Student: The target is the Yersinia tail assembly chaperone gp38: MVYYSATLNGFIPAEWRFDGTYNINTWPGDAVLLSDKESDKYWKVTPAGGKVLGSVSGRPAWVDIPPITIDELIYCAVQNKRVRKEVADSEIDWRQDAVDAEEASKKEISELAAWKKYRVALMRIDISKAPDINWPESPNVA

The starting binder is a nanobody: QVQLVETGGGLVQPGGSLRLSCTASGFIFEHFEMTWYRQAPGKQRELVAVIFSDDDPPNYTDSVRGRFTISRDNTKNMVYLQMNSLKPEDTAVYYCNVGSPLSWGQGTQVTVSS

Numbering sequentially along each chain, how does it sit?

Tutor: Its CDR1 meets the target's Leu8, Trp16 and Tyr22. In CDR2, Asp54 and Asp56 form salt bridges with target Lys44, while CDR3 reaches target Asn9 and Leu53. The framework lies along the target helix carrying Glu72 through Val87. All structures and binding changes here are computed, and none is confirmed by measurement.

Student: Would Ser53Asn, in the binder's CDR2, count as affinity-maturing?

Tutor: Yes, it is predicted to mature affinity, and becomes the incumbent, our best design so far. Both residues rest against target Trp16. The larger amide may fit that ring better, but the contacts show no clear reason.

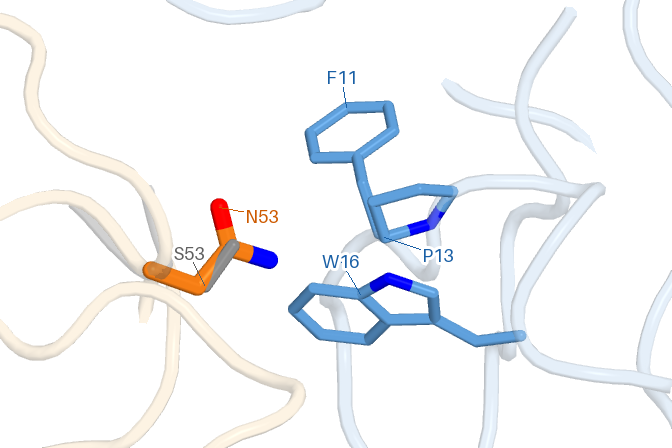
Ser53Asn near target Phe11, Pro13 and Trp16, with the old side chain gray, the new one orange and target residues blue. The close-ups each come from a single predicted structure, whose polar contacts are dashed; only those that persist from model to model count as bonds in the text.

Student: If the incumbent acquires Phe52Trp next door, which way would binding move?

Tutor: Probably nowhere, so the incumbent stays. Either ring lies against target Lys44. The pose shifts, bringing binder Leu47 onto target Thr46 but taking binder Phe32 off target Ile12, so gains and losses may cancel.

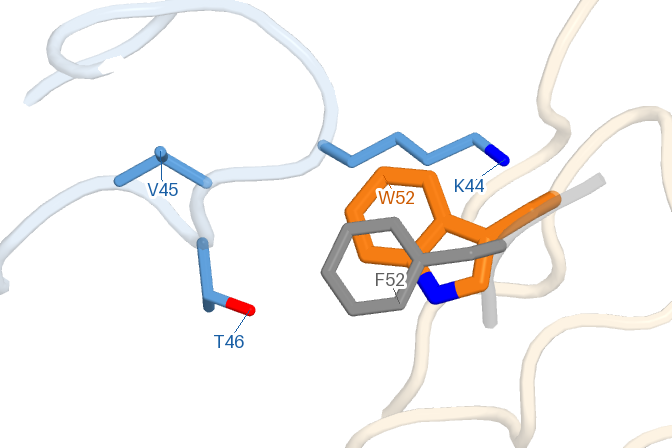
Phe52Trp with target Lys44, Val45 and Thr46.

Student: Say whether Phe52Trp together with Ser100Phe, in CDR3, raises binding.

Tutor: It does in the prediction, and both mutations carry forward. Trp52 stays against target Lys44. In a shifted pose, Phe100 keeps serine's backbone hydrogen bond with target Asn9 and leans on that residue instead of Leu53. Since Trp52 alone is neutral, I infer that Phe100 makes the difference, though it may need Trp52.

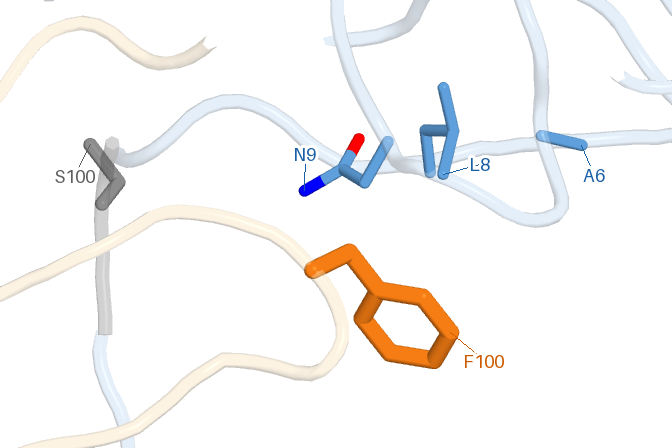
Ser100Phe with target Ala6, Leu8 and Asn9, the old binder laid onto the new pose.

Student: Is the CDR1 mutant Glu30Ile expected to keep, gain or lose binding?

Tutor: It is likely to lose binding, so it is set aside. Glutamate and isoleucine both only graze target Trp16, and the contacts don't explain the loss.

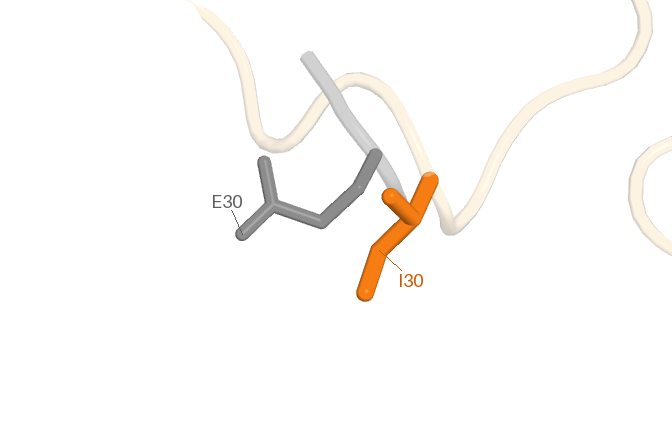
Glu30Ile, with no target residue close enough to draw.

Student: Would you keep or drop His31Gln with Phe100His?

Tutor: Drop it; predicted binding suffers. Gln31 preserves histidine's hydrogen bond to target Tyr22 but loses touch with Thr21. His100 leaves target Asn9 for Leu8, hydrogen-bonding to its backbone. Either mutation could be responsible.

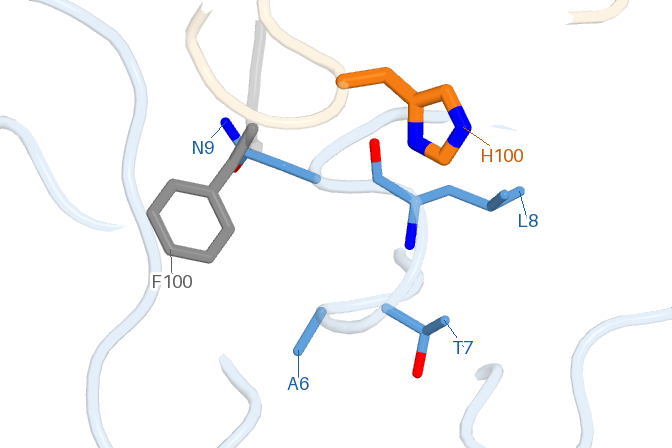
Phe100His with target Ala6, Thr7, Leu8 and Asn9.

Student: How does Glu30Val with Trp52Gln affect recognition of the target?

Tutor: Predicted recognition suffers badly, and the incumbent stands. This mutant has no reliable pose from which to read contacts. Removing the ring beside target Lys44 may matter, but I cannot separate that from the mutation near target Trp16.

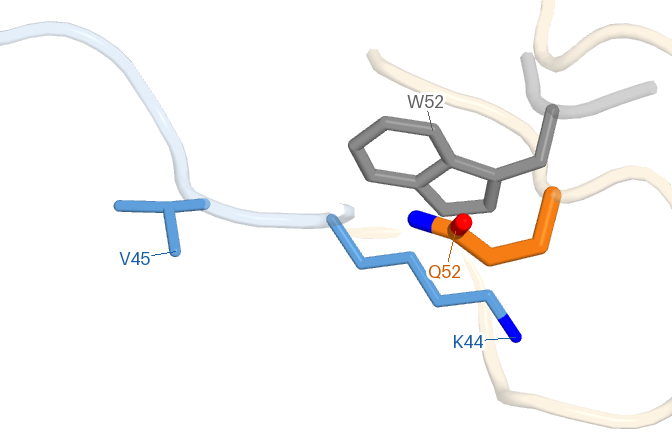
Trp52Gln with target Lys44 and Val45.

Student: Would Asn53Ser with Asp54Gly mature affinity?

Tutor: No, it sharply erodes predicted affinity and is discarded. The pose shifts, Ser53 only brushes target Trp16, and Gly54 has no steady contact to replace the salt bridge with target Lys44. The pair undoes an earlier gain, and glycine may also loosen CDR2, but their shares are unknown.

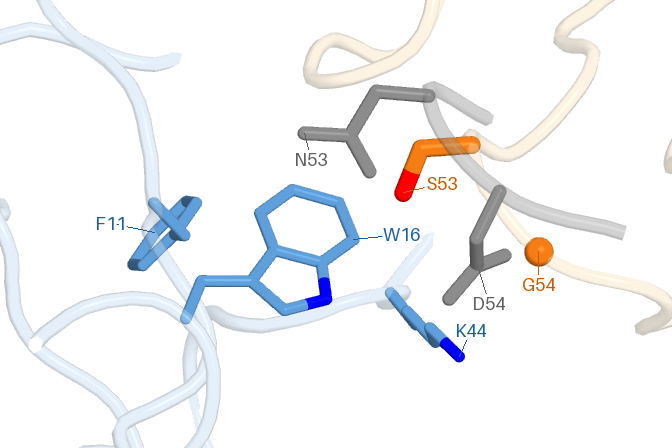
Asn53Ser and Asp54Gly with target Phe11, Trp16 and Lys44.

Student: Suppose the incumbent acquires Phe100Leu. Where does binding go?

Tutor: It is expected to stay flat, so Phe100 remains. Leucine gives up the backbone hydrogen bond with target Asn9 and settles against Leu8. Another sizeable hydrophobic side chain apparently serves in this pose.

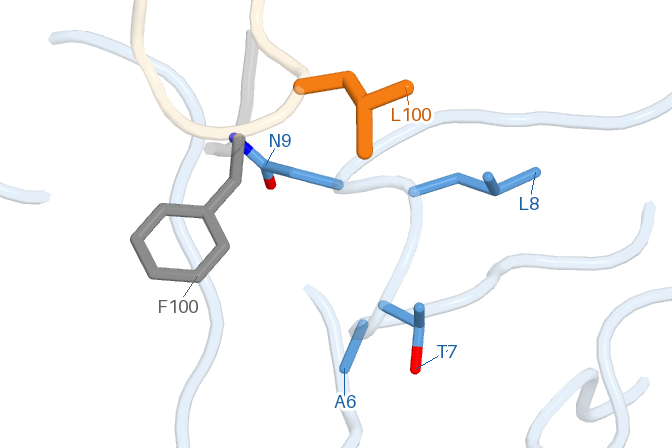
Phe100Leu with target Ala6, Thr7, Leu8 and Asn9.

Student: Does Pro101Gln, also in CDR3, raise binding?

Tutor: It is predicted to, and it becomes the incumbent. Proline scarcely reaches target Thr7, whereas glutamine lies against target Asn9 and hydrogen-bonds to the backbone of Leu8 and Asn9. Its amide supplies donors that proline lacks, which plausibly helps. The pose also shifts: binder Phe100 now rests on target Thr46 and Pro47, and its backbone pairs with target Leu53.

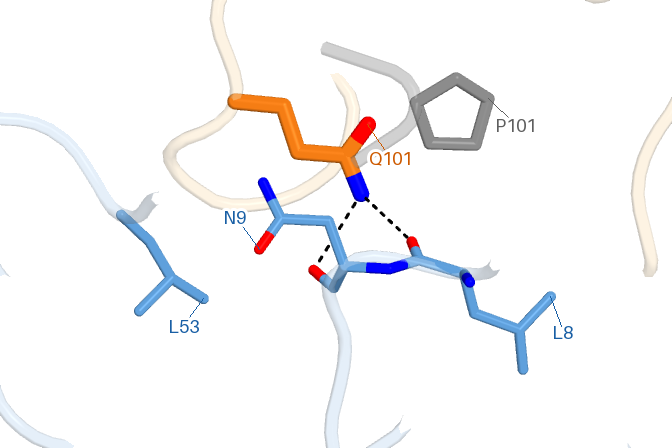
Pro101Gln with target Leu8, Asn9 and Leu53, the old binder laid onto the new pose.

Student: Should Phe100Thr keep, gain or lose binding?

Tutor: It is likely to lose a great deal, so Phe100 stays. Threonine abandons target Thr46, Pro47 and Leu53 for Asn9, and binder Gln101 loses its hydrogen bonds to the target backbone. The large ring may be bracing the loop so that its neighbour can bond.

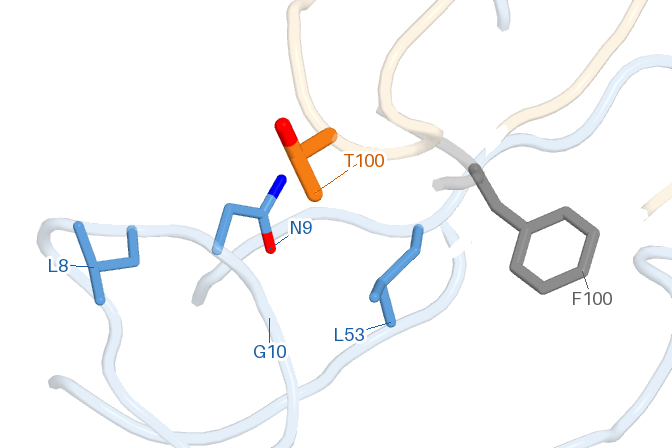
Phe100Thr with target Leu8, Asn9, Gly10 and Leu53, the old binder laid onto the new pose.

Student: Would you keep or drop Asn53Ile?

Tutor: Either way; predicted binding doesn't shift, so Asn53 remains. In the incumbent's pose asparagine only skims target Trp16, while isoleucine sits against it. That hydrophobic contact brings no net gain, perhaps because binder Gln39 also leaves target Cys76.

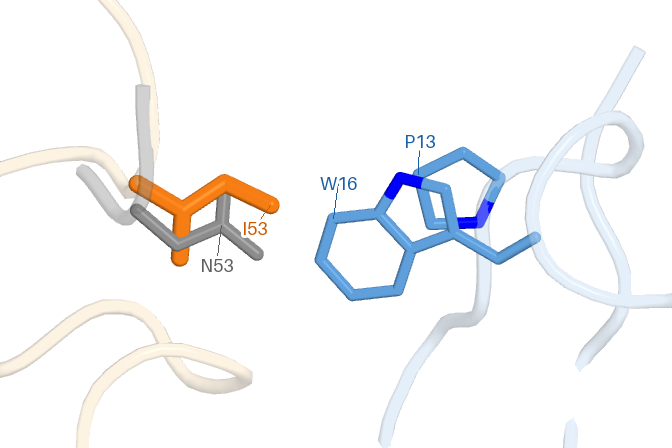
Asn53Ile with target Pro13 and Trp16.

Student: What does Phe100Gly do to recognition?

Tutor: It suffers severely in the prediction, and the mutant is dropped. With no side chain to cover target Thr46 and Pro47, glycine makes only a backbone hydrogen bond to target Asn9. Binder Gln101 loses its hold on Asn9, which again suggests that bulk at 100 organises the loop.

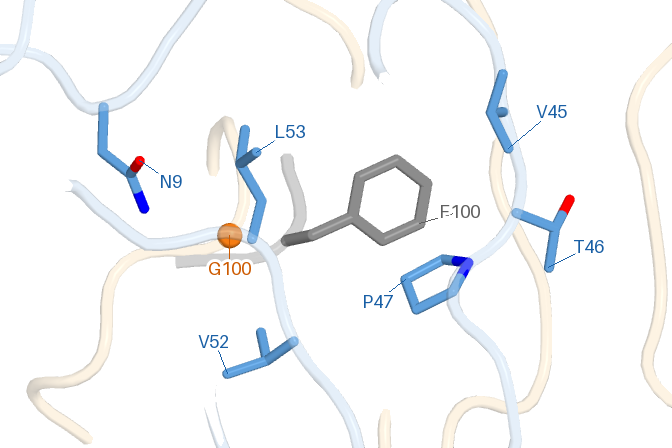
Phe100Gly with target Asn9, Thr46, Pro47 and Leu53.

Student: Is His31Trp with Phe100Ile an affinity-maturing pair?

Tutor: No, it erodes predicted affinity, leaving the incumbent in place. Trp31 touches target Tyr22 and Thr26 but lacks histidine's Tyr22 hydrogen bond and its contacts with Trp16 and Thr21. Ile100 moves to target Leu8 as the pose shifts, and binder Gln101 loses its backbone partners. Both loops are disturbed, so neither mutation takes the blame alone.

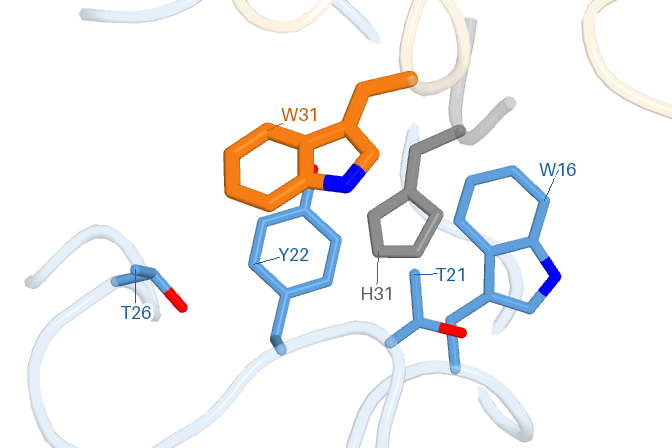
His31Trp with target Trp16, Thr21, Tyr22 and Thr26.

Student: If the incumbent takes on Glu30Trp, which way does binding move?

Tutor: Probably nowhere, and Glu30 stays. Tryptophan reaches target Trp16 and Thr21, where glutamate makes only a glancing contact with Trp16. Extra contact at this edge appears to add little.

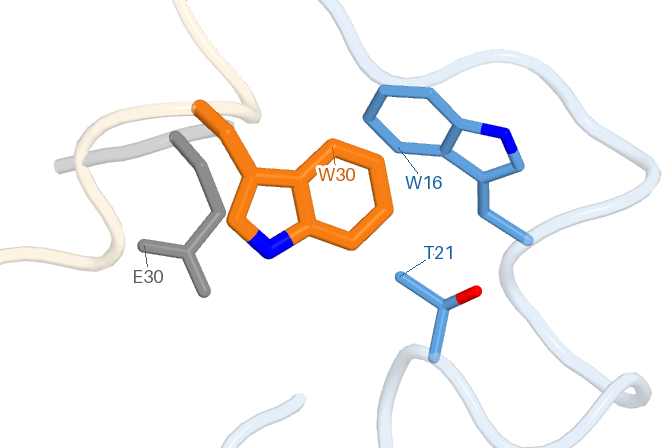
Glu30Trp with target Trp16 and Thr21.

Student: Say whether Asp54His raises binding.

Tutor: It doesn't; predicted binding is flat, so Asp54 stays. Histidine lies against target Lys44 without a salt bridge, and the bridge from binder Asp56 disappears too. Those charge pairs therefore look replaceable, which cautions against blaming the Asn53Ser and Asp54Gly result on charge alone.

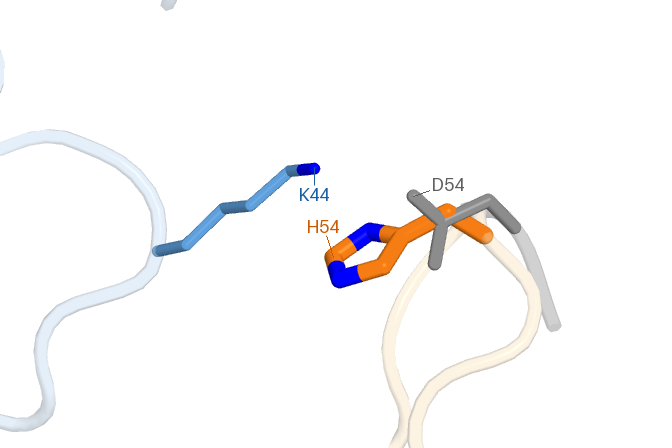
Asp54His with target Lys44.

Student: Is Asp56Arg expected to keep, gain or lose binding?

Tutor: It is likely to keep it, and the incumbent is unchanged. Despite the reversed charge, arginine lies along target Lys44 and hydrogen-bonds to its backbone, while binder Asn53 also bonds to that lysine. These contacts may make up for the lost salt bridge.

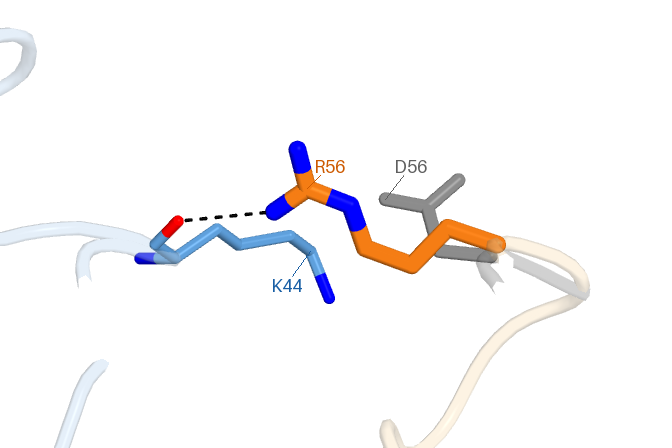
Asp56Arg with target Lys44.

Student: Would you keep or drop Phe100Ser with Leu102Tyr?

Tutor: Drop it; predicted binding suffers heavily. In a shifted pose, Ser100 touches target Val52 and hydrogen-bonds to the Leu53 backbone, but leaves Thr46 and Pro47. Tyr102 gives up leucine's place against target Val52 and Pro66 and hardly reaches Thr7. Binder Gln101 also loses its bonds. This resembles the other small residues at 100, though tyrosine may contribute.

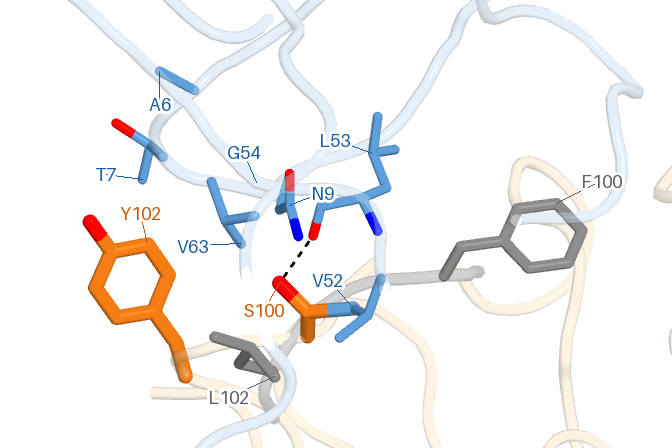
Phe100Ser and Leu102Tyr with target Thr7, Asn9, Val52 and Leu53, the old binder laid onto the new pose.

Student: How does Glu30Phe affect recognition?

Tutor: Predicted recognition suffers, so Glu30 stays. Phenylalanine makes no lasting contact, not even glutamate's faint one with target Trp16. Exposing a hydrophobic group with no partner could be costly, which would fit isoleucine losing while tryptophan finds a partner and breaks even. That remains a guess.

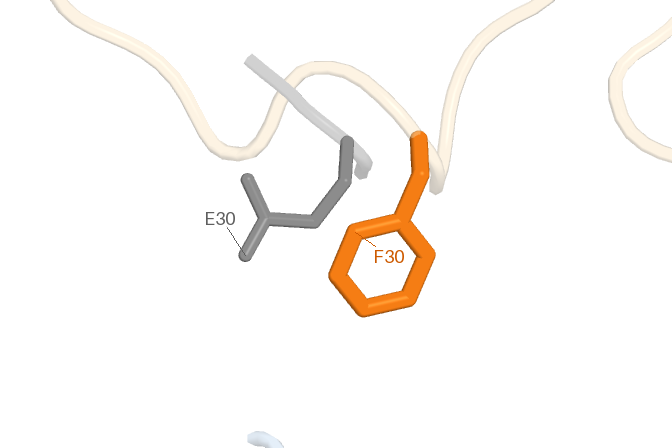
Glu30Phe, with no target residue close enough to draw.

Student: Which design is best overall?

Tutor: The one carrying Phe52Trp, Ser53Asn, Ser100Phe and Pro101Gln. It is predicted to bind far better than the start, with moderate confidence in the modelled interface.

Its sequence is: QVQLVETGGGLVQPGGSLRLSCTASGFIFEHFEMTWYRQAPGKQRELVAVIWNDDDPPNYTDSVRGRFTISRDNTKNMVYLQMNSLKPEDTAVYYCNVGFQLSWGQGTQVTVSS

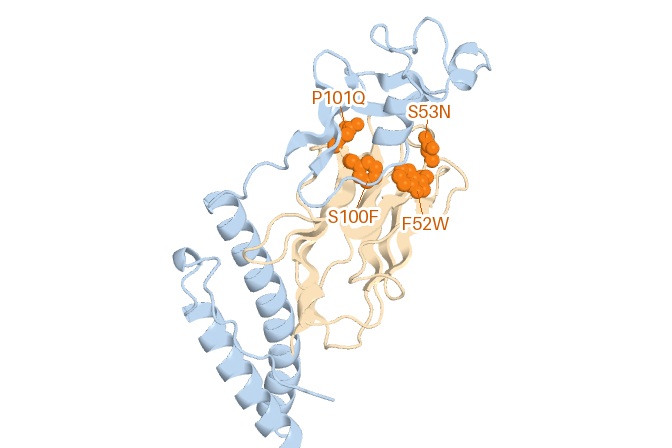
The whole final complex, with the target pale blue, the binder pale orange and side chains that differ from the start as orange spheres.

Student: So what does this target want from a binder?

Tutor: The predictions chiefly favor a well-seated CDR3. That means a large hydrophobic residue at binder position 100, here phenylalanine over target Thr46 and Pro47, beside a glutamine at 101 bonding to the target backbone at Leu8 and Asn9. Binder Leu102 covers target Val52 and Pro66, though it is never varied alone.

In CDR1, they support keeping His31 against target Trp16, Thr21 and Tyr22, with the same caveat. In CDR2, they favor an aromatic at 52 against target Lys44, and asparagine or isoleucine at 53 near target Trp16. Binder positions 54 and 56 each tolerate a non-acidic residue that still touches the lysine. The framework, including Arg45, Gln109 and Thr111, holds the target helix, but no mutant probes it.

The predictions argue against small residues at 100, against isoleucine or phenylalanine at 30, and against mutations that pull Gln101 off the target backbone.